Side-chain preferences of a minibinder against a Chloroflexota nucleotidyltransferase family protein

A methionine, followed in its loop by two arginines, marked the site on the target, a nucleotidyltransferase family protein from Chloroflexota. All structures and outcomes described here were predicted computationally, and none was measured experimentally.

Target sequence: MDTHSLPSIAAVIAAAGFSRRMGHFKQLLPWGSSTVIRAVVGNLHTAGASPIVCVTGHRAAEIVAALEGSPAQILPNPHYTTSEMLTSYQTGIAALRTSQLTIHNSDFVGCLLALADQPHIPVTVLRQIIEQAQSTPDRIVIPSHAMRRGHPIYLPCRLWNELLGLPAHASLRTLLDQHSAEIGYVDVDTDAIRRDMDEWGEYERLRGEFDSDRNVKREM

Starting 88-residue minibinder: MKVWTHEEFIEKNKERIERGEKFLEKHREQFLKVGKKLGLTEEETEKALYQLLILRVYDGLDVDDSEESKEKSYEVLKEKKLEKEAKQ

Predicted starting complex, target first:
Amino acid sequence: MDTHSLPSIAAVIAAAGFSRRMGHFKQLLPWGSSTVIRAVVGNLHTAGASPIVCVTGHRAAEIVAALEGSPAQILPNPHYTTSEMLTSYQTGIAALRTSQLTIHNSDFVGCLLALADQPHIPVTVLRQIIEQAQSTPDRIVIPSHAMRRGHPIYLPCRLWNELLGLPAHASLRTLLDQHSAEIGYVDVDTDAIRRDMDEWGEYERLRGEFDSDRNVKREM
Amino acid sequence: MKVWTHEEFIEKNKERIERGEKFLEKHREQFLKVGKKLGLTEEETEKALYQLLILRVYDGLDVDDSEESKEKSYEVLKEKKLEKEAKQ
């Protein structure tokens, strides 16, 4: 692939939050031979997202250690205790926008808004979203399965100032609703885009499915 | 690779939306009474509940005639009251 013929797609990972329901810090839980957060970064990198920004808050130093040597840039969200999701995306997008204004070769046209607890989303799905975003860089791209939308979501650069202007109590969903006519829903062949790790049982199930798939590939 | 427009996405979900609308209509008087006690107008109450319905459909969830849907509806009205008070 000739890289100067396709626009770059960045990624922002909201990794600042603490999950009270699990009683564990999801981002650092085991996943394959590594951690959940390192797998999320690795999957995005393999799918072709660049640059990758990971926005930290709770237990930031441990995230930094877990991502040592990875391609992710790590940024703190100083407001993570009051409104962690939106302010984390705002923190990452502000950094990306500053990069566009000050650094040559910063030619990304938008970014994926990713969650730190979804290492189970296949690289093939992430690649589908990136490819659609490259084809229609000015549209919002959302993956869907069985007509239900999921993550990650592609947000074009033209909407970044609007997202940055949202008050802390607002939600990303409100922005999406305001631009609904500009959304393309990519049909993907998996419900992985809608599964999460909000409870220990779901983490164990997703991890078990991943480990089982790895063992099948090793035996082949 | 199939990409659906917003209009196609809504059309494919219309039965789920209609089911939620029937739930809201069935309990309309009850929800309006609760909204009034919370200091909400009828318009504010209905708008908040319709927004809940649409957001749940987008997240792959149903709004149906269940205790969970009633509890979520009351939670949204309480949140709307708090939002209204915060703007004062």

In the starting model, the binder's N-terminal loop ran alongside the target strand bearing Tyr185 and Asp187. Binder helix 1 lay against target Met147 and Arg148, while helix 2 reached target Arg149 and Arg173. Each mutation was made on the running best and carried forward only where stated.

Round 1. Modelling suggested that mutating binder Trp4 to Tyr did not appreciably affect recognition of the target. This loop residue kept its backbone hydrogen bond with target Tyr185 and its packing on Met147, while its other packing shifted from Tyr185 to Asp187. Either aromatic ring apparently covered the methionine adequately.

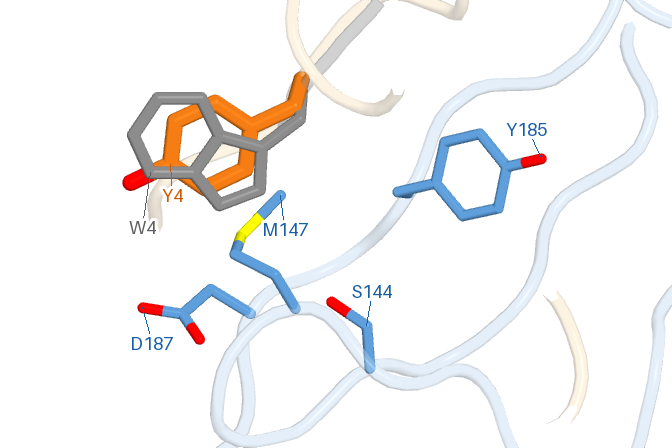
Binder Trp4 (gray) to Tyr (orange), with target Ser144, Met147, Tyr185 and Asp187 in blue. Dashes in these pictures mark polar contacts in a single prediction; some don't hold up in repeat predictions, and the text doesn't count them.

Round 2. Prediction placed Lys2 to Met, in the binder's N-terminal loop, below the running best. Lys2 had shared a backbone hydrogen bond with target Asp187, and the variant could not be positioned reliably. Methionine retains those backbone groups, so losing a positive charge near the aspartate may have mattered.

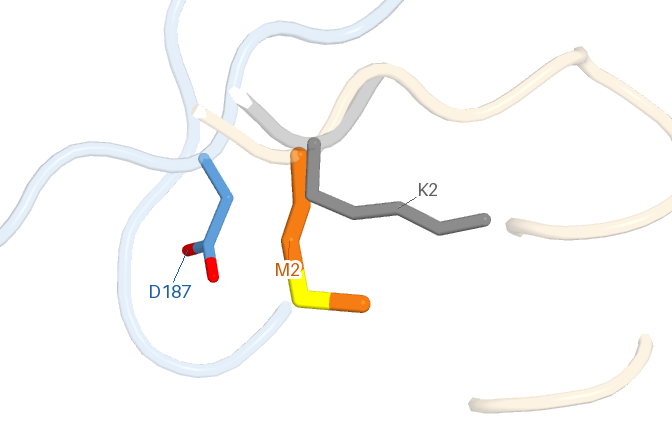
Binder Lys2 to Met, beside target Asp187.

Round 3. Relative to the running best, binder Phe9 to Trp seemed to disfavor complex formation. From helix 1, phenylalanine had nestled among target Ser144, Met147, Arg148 and Tyr185. No dependable complex emerged with tryptophan, whose larger ring may not have fitted.

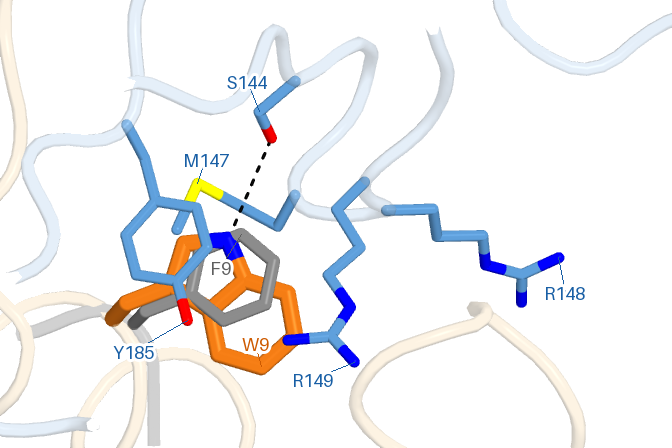
Binder Phe9 to Trp, among target Ser144, Met147, Arg148, Arg149 and Tyr185.

Round 4. The model suggested that binder Phe9 to Asn hindered recognition. The binding arrangement became uncertain, plausibly because a small polar amide could not replace the ring against target Met147 and Tyr185. Together with round 3, this implied that both size and hydrophobicity mattered.

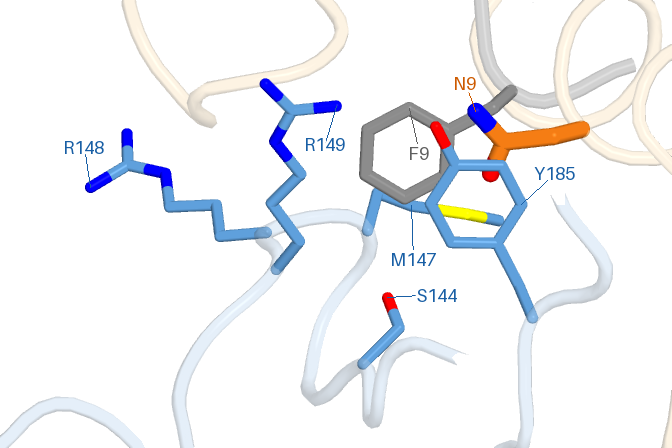
Binder Phe9 to Asn, among target Ser144, Met147, Arg148, Arg149 and Tyr185.

Round 5. Lys12 to Val, in binder helix 1, was computed to rank below the running best. Lysine had rested on target Met147, whereas the variant had no trustworthy placement. Valine is shorter and, being beta-branched, less suited to a helix, and either property could have contributed.

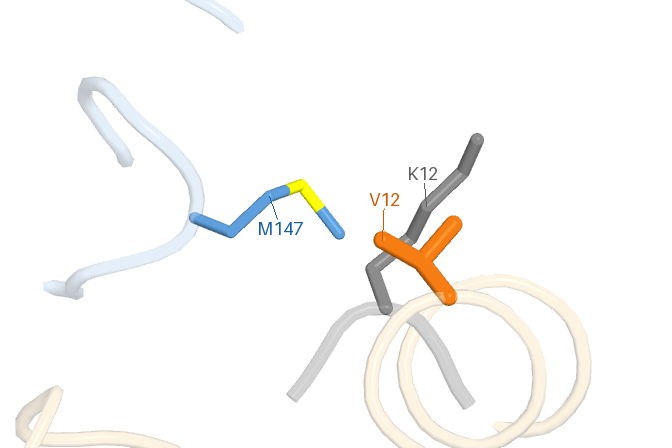
Binder Lys12 to Val, near target Met147.

Round 6. Compared with the running best, binder Leu82 to Ala left predicted complex formation essentially unaffected. Neither side chain made a persistent target contact from this helix 3 position, which probably explained the tolerance.

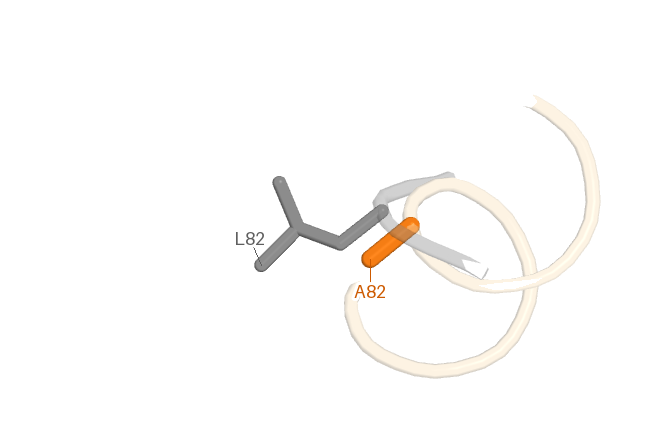
Binder Leu82 to Ala, with no target residue near enough to be drawn.

Round 7. Modelling indicated that Asp59 to Leu, in binder helix 2, impaired recognition. Aspartate had only grazed target Arg173 and Arg194, yet the variant lacked a well-defined complex. An acidic group may have complemented this arginine-rich surface even without close contact.

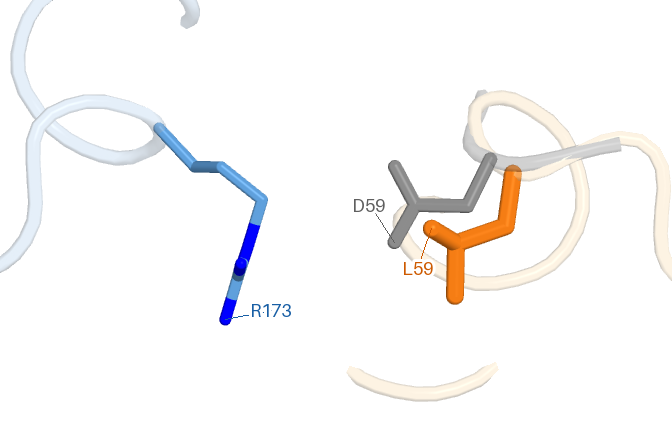
Binder Asp59 to Leu, overlaid on the earlier design's pose, near target Arg173.

Round 8. The prediction for binder Lys2 to His fell below the running best. With the binder's position uncertain, the backbone bond to target Asp187 could not be confirmed. Histidine is mostly uncharged at neutral pH, consistent with the charge explanation from round 2.

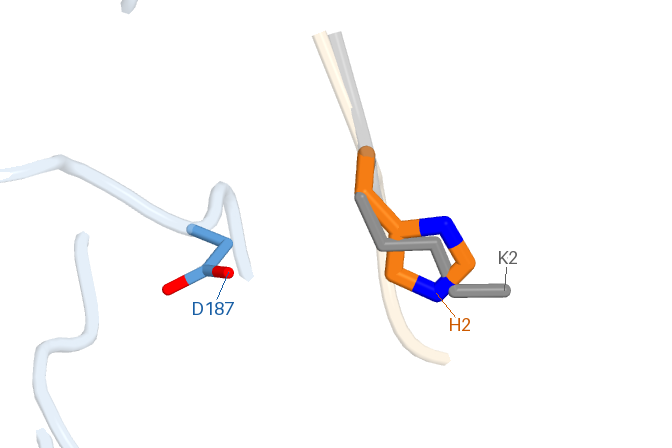
Binder Lys2 to His, beside target Asp187.

Round 9. Relative to the running best, Val3 to Arg in the binder's N-terminal loop appeared to disfavor the modelled complex. Valine had sat against target Gln132 and Gly184, and no convincing arrangement was found with arginine. A long, charged side chain was probably hard to accommodate so near the target strand.

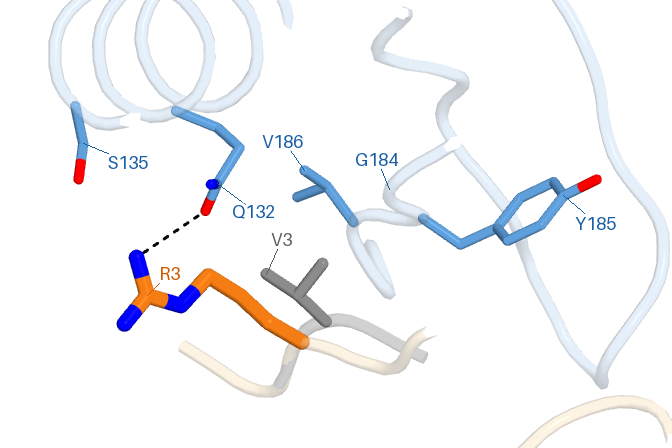
Binder Val3 to Arg, with target Gln132, Ser135, Gly184, Tyr185 and Val186.

Round 10. The model suggested that binder Val3 to Leu hindered recognition. Although hydrophobic, leucine gave no reliable counterpart to valine's fit against target Gln132 and Gly184. Both mutations here pointed to a preference for a compact, beta-branched residue, a type that suits extended backbones.

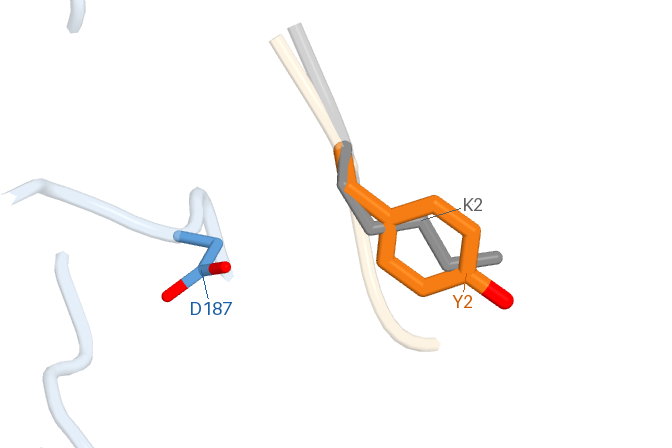
Binder Val3 to Leu, with target Gln132, Arg139, Gly184, Tyr185 and Val186.

Round 11. Computation ranked binder Lys2 to Tyr below the running best. The pairing with target Asp187 again gave way to an ill-defined complex. Every replacement tried here removed the positive charge, suggesting an electrostatic role, although the backbone contact alone did not explain the preference.

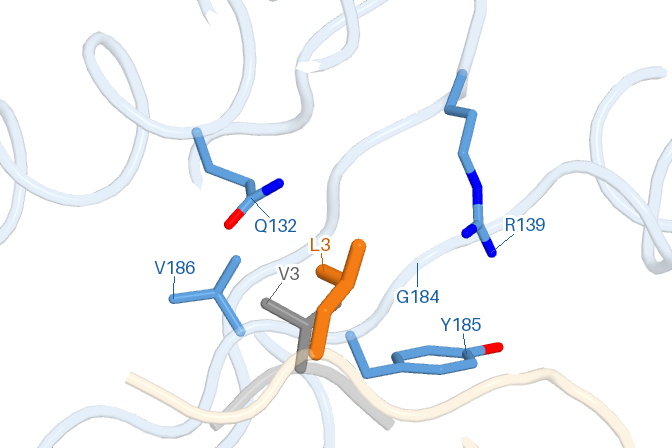
Binder Lys2 to Tyr, beside target Asp187.

Round 12. Against the running best, binder Lys12 to Arg seemed to leave predicted complex formation unchanged. Arginine lay on target Met147 as lysine had, presumably because both offer a long aliphatic stem. A hydrogen bond from the binder's Gly60 backbone to target Arg148 disappeared without evident cost.

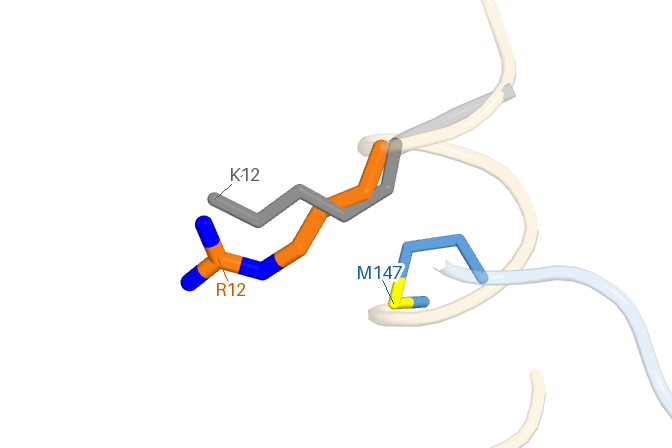
Binder Lys12 to Arg, near target Met147.

Round 13. Modelling suggested that Tyr58 to Phe, in binder helix 2, greatly enhanced recognition. Phenylalanine kept the backbone hydrogen bond and packing with target Arg149 and additionally met Tyr185, although binder Gly60 lost its bond to target Arg148. Removing the hydroxyl may have let the ring settle against Tyr185 without burying a polar group. The mutation was carried forward.

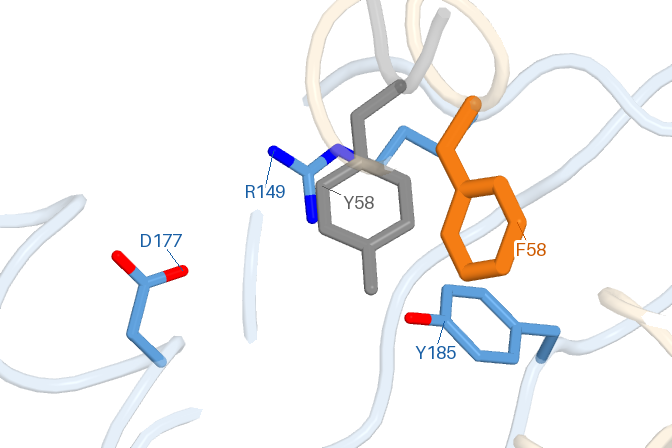
Binder Tyr58 to Phe, with target Arg149, Asp177 and Tyr185.

Round 14. Prediction placed Leu55 to Ser, also in binder helix 2, above the running best. Leucine had leaned on target Arg173 and Asp177, whereas serine stayed against Arg173 and formed a hydrogen bond to Arg149. A small hydroxyl side chain probably suited these charged surroundings better than a hydrocarbon. Ser55 was carried forward alongside Phe58.

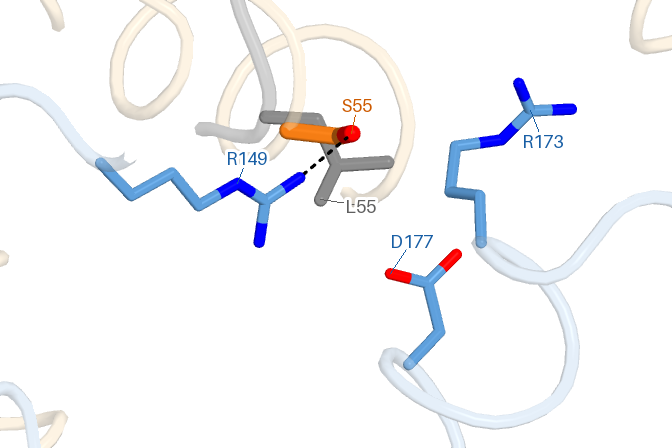
Binder Leu55 to Ser, with target Arg149, Arg173 and Asp177.

Round 15. Relative to the running best, binder Leu52 to Pro was predicted to disfavor complex formation. Leucine had only brushed target Arg173, and proline only brushed Asp177, but contacts shifted elsewhere. Binder Ser55 gained hydrogen bonds to target Arg173 and Asp177, and binder Asp59 gained a salt bridge to that arginine. Meanwhile, binder Gln51 and Leu82 lost their packing on target Asp177 and His169, respectively, and binder Glu79 lost its salt bridge to target Arg173. Proline may have distorted helix 2 and displaced helix 3, outweighing the new bonds.

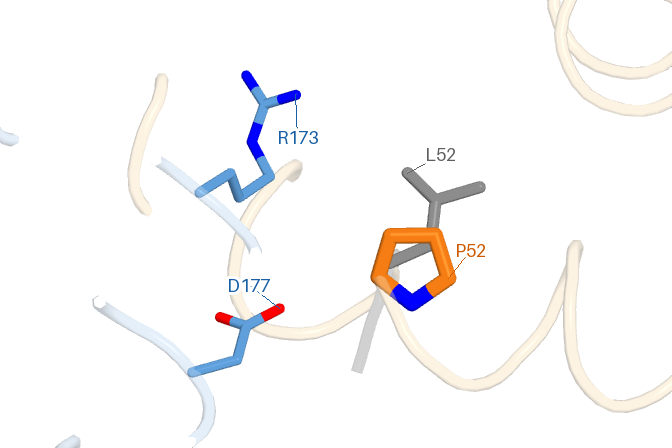
Binder Leu52 to Pro, near target Arg173 and Asp177.

Round 16. The model suggested that binder Asp59 to Glu had little effect on recognition. In the running best, aspartate now formed a salt bridge with target Arg149, which glutamate preserved while also lying against the arginine. Taken with round 7, this implied that charge mattered more than length.

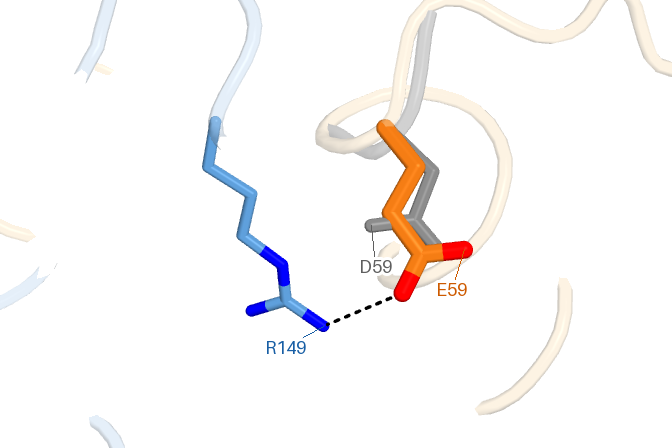
Binder Asp59 to Glu, beside target Arg149.

Round 17. Binder Lys12 to Val, now on the design carrying Phe58 and Ser55, was computed to fall below the running best. Valine touched target Met147 as lysine had, so the contacts did not explain the decline. Its poorer helix propensity remained a possible cause.

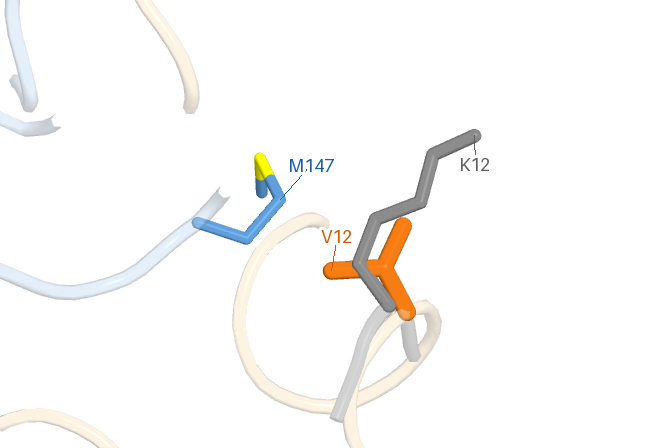
Binder Lys12 to Val, beside target Met147.

The best design overall combined Tyr58 to Phe with Leu55 to Ser. It was predicted to rank far above the start, and its interface was modelled with confidence.

Final sequence: MKVWTHEEFIEKNKERIERGEKFLEKHREQFLKVGKKLGLTEEETEKALYQLLISRVFDGLDVDDSEESKEKSYEVLKEKKLEKEAKQ

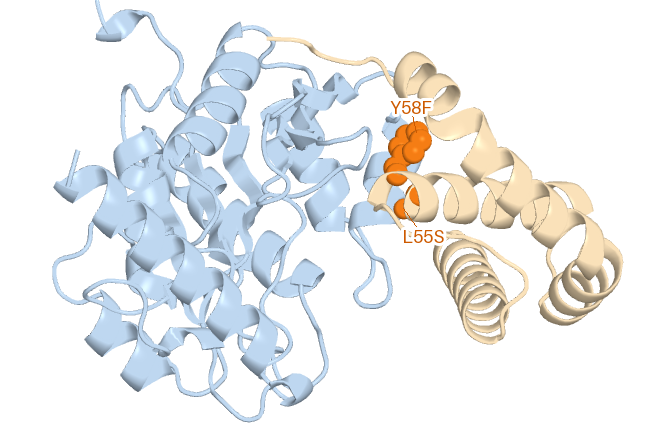
The final complex, with the target pale blue, the binder pale orange and the changed side chains, Ser55 and Phe58, as orange spheres.

Along the target strand, the predictions favored backbone pairing from binder positions 2 and 4 to target Asp187 and Tyr185, with lysine at 2, compact valine at 3 and either tryptophan or tyrosine at 4. Around target Met147, they favored phenylalanine at binder position 9 and a long basic side chain at 12. Around target Arg149, they favored a hydroxyl-free aromatic ring at binder position 58, a small hydrogen-bonding residue at 55 and an acid at 59. On the binder, they disfavored neutral replacements at 2, larger side chains at 3, an oversized ring or small polar group at 9, valine at 12, leucine at 59 and proline at 52 within helix 2.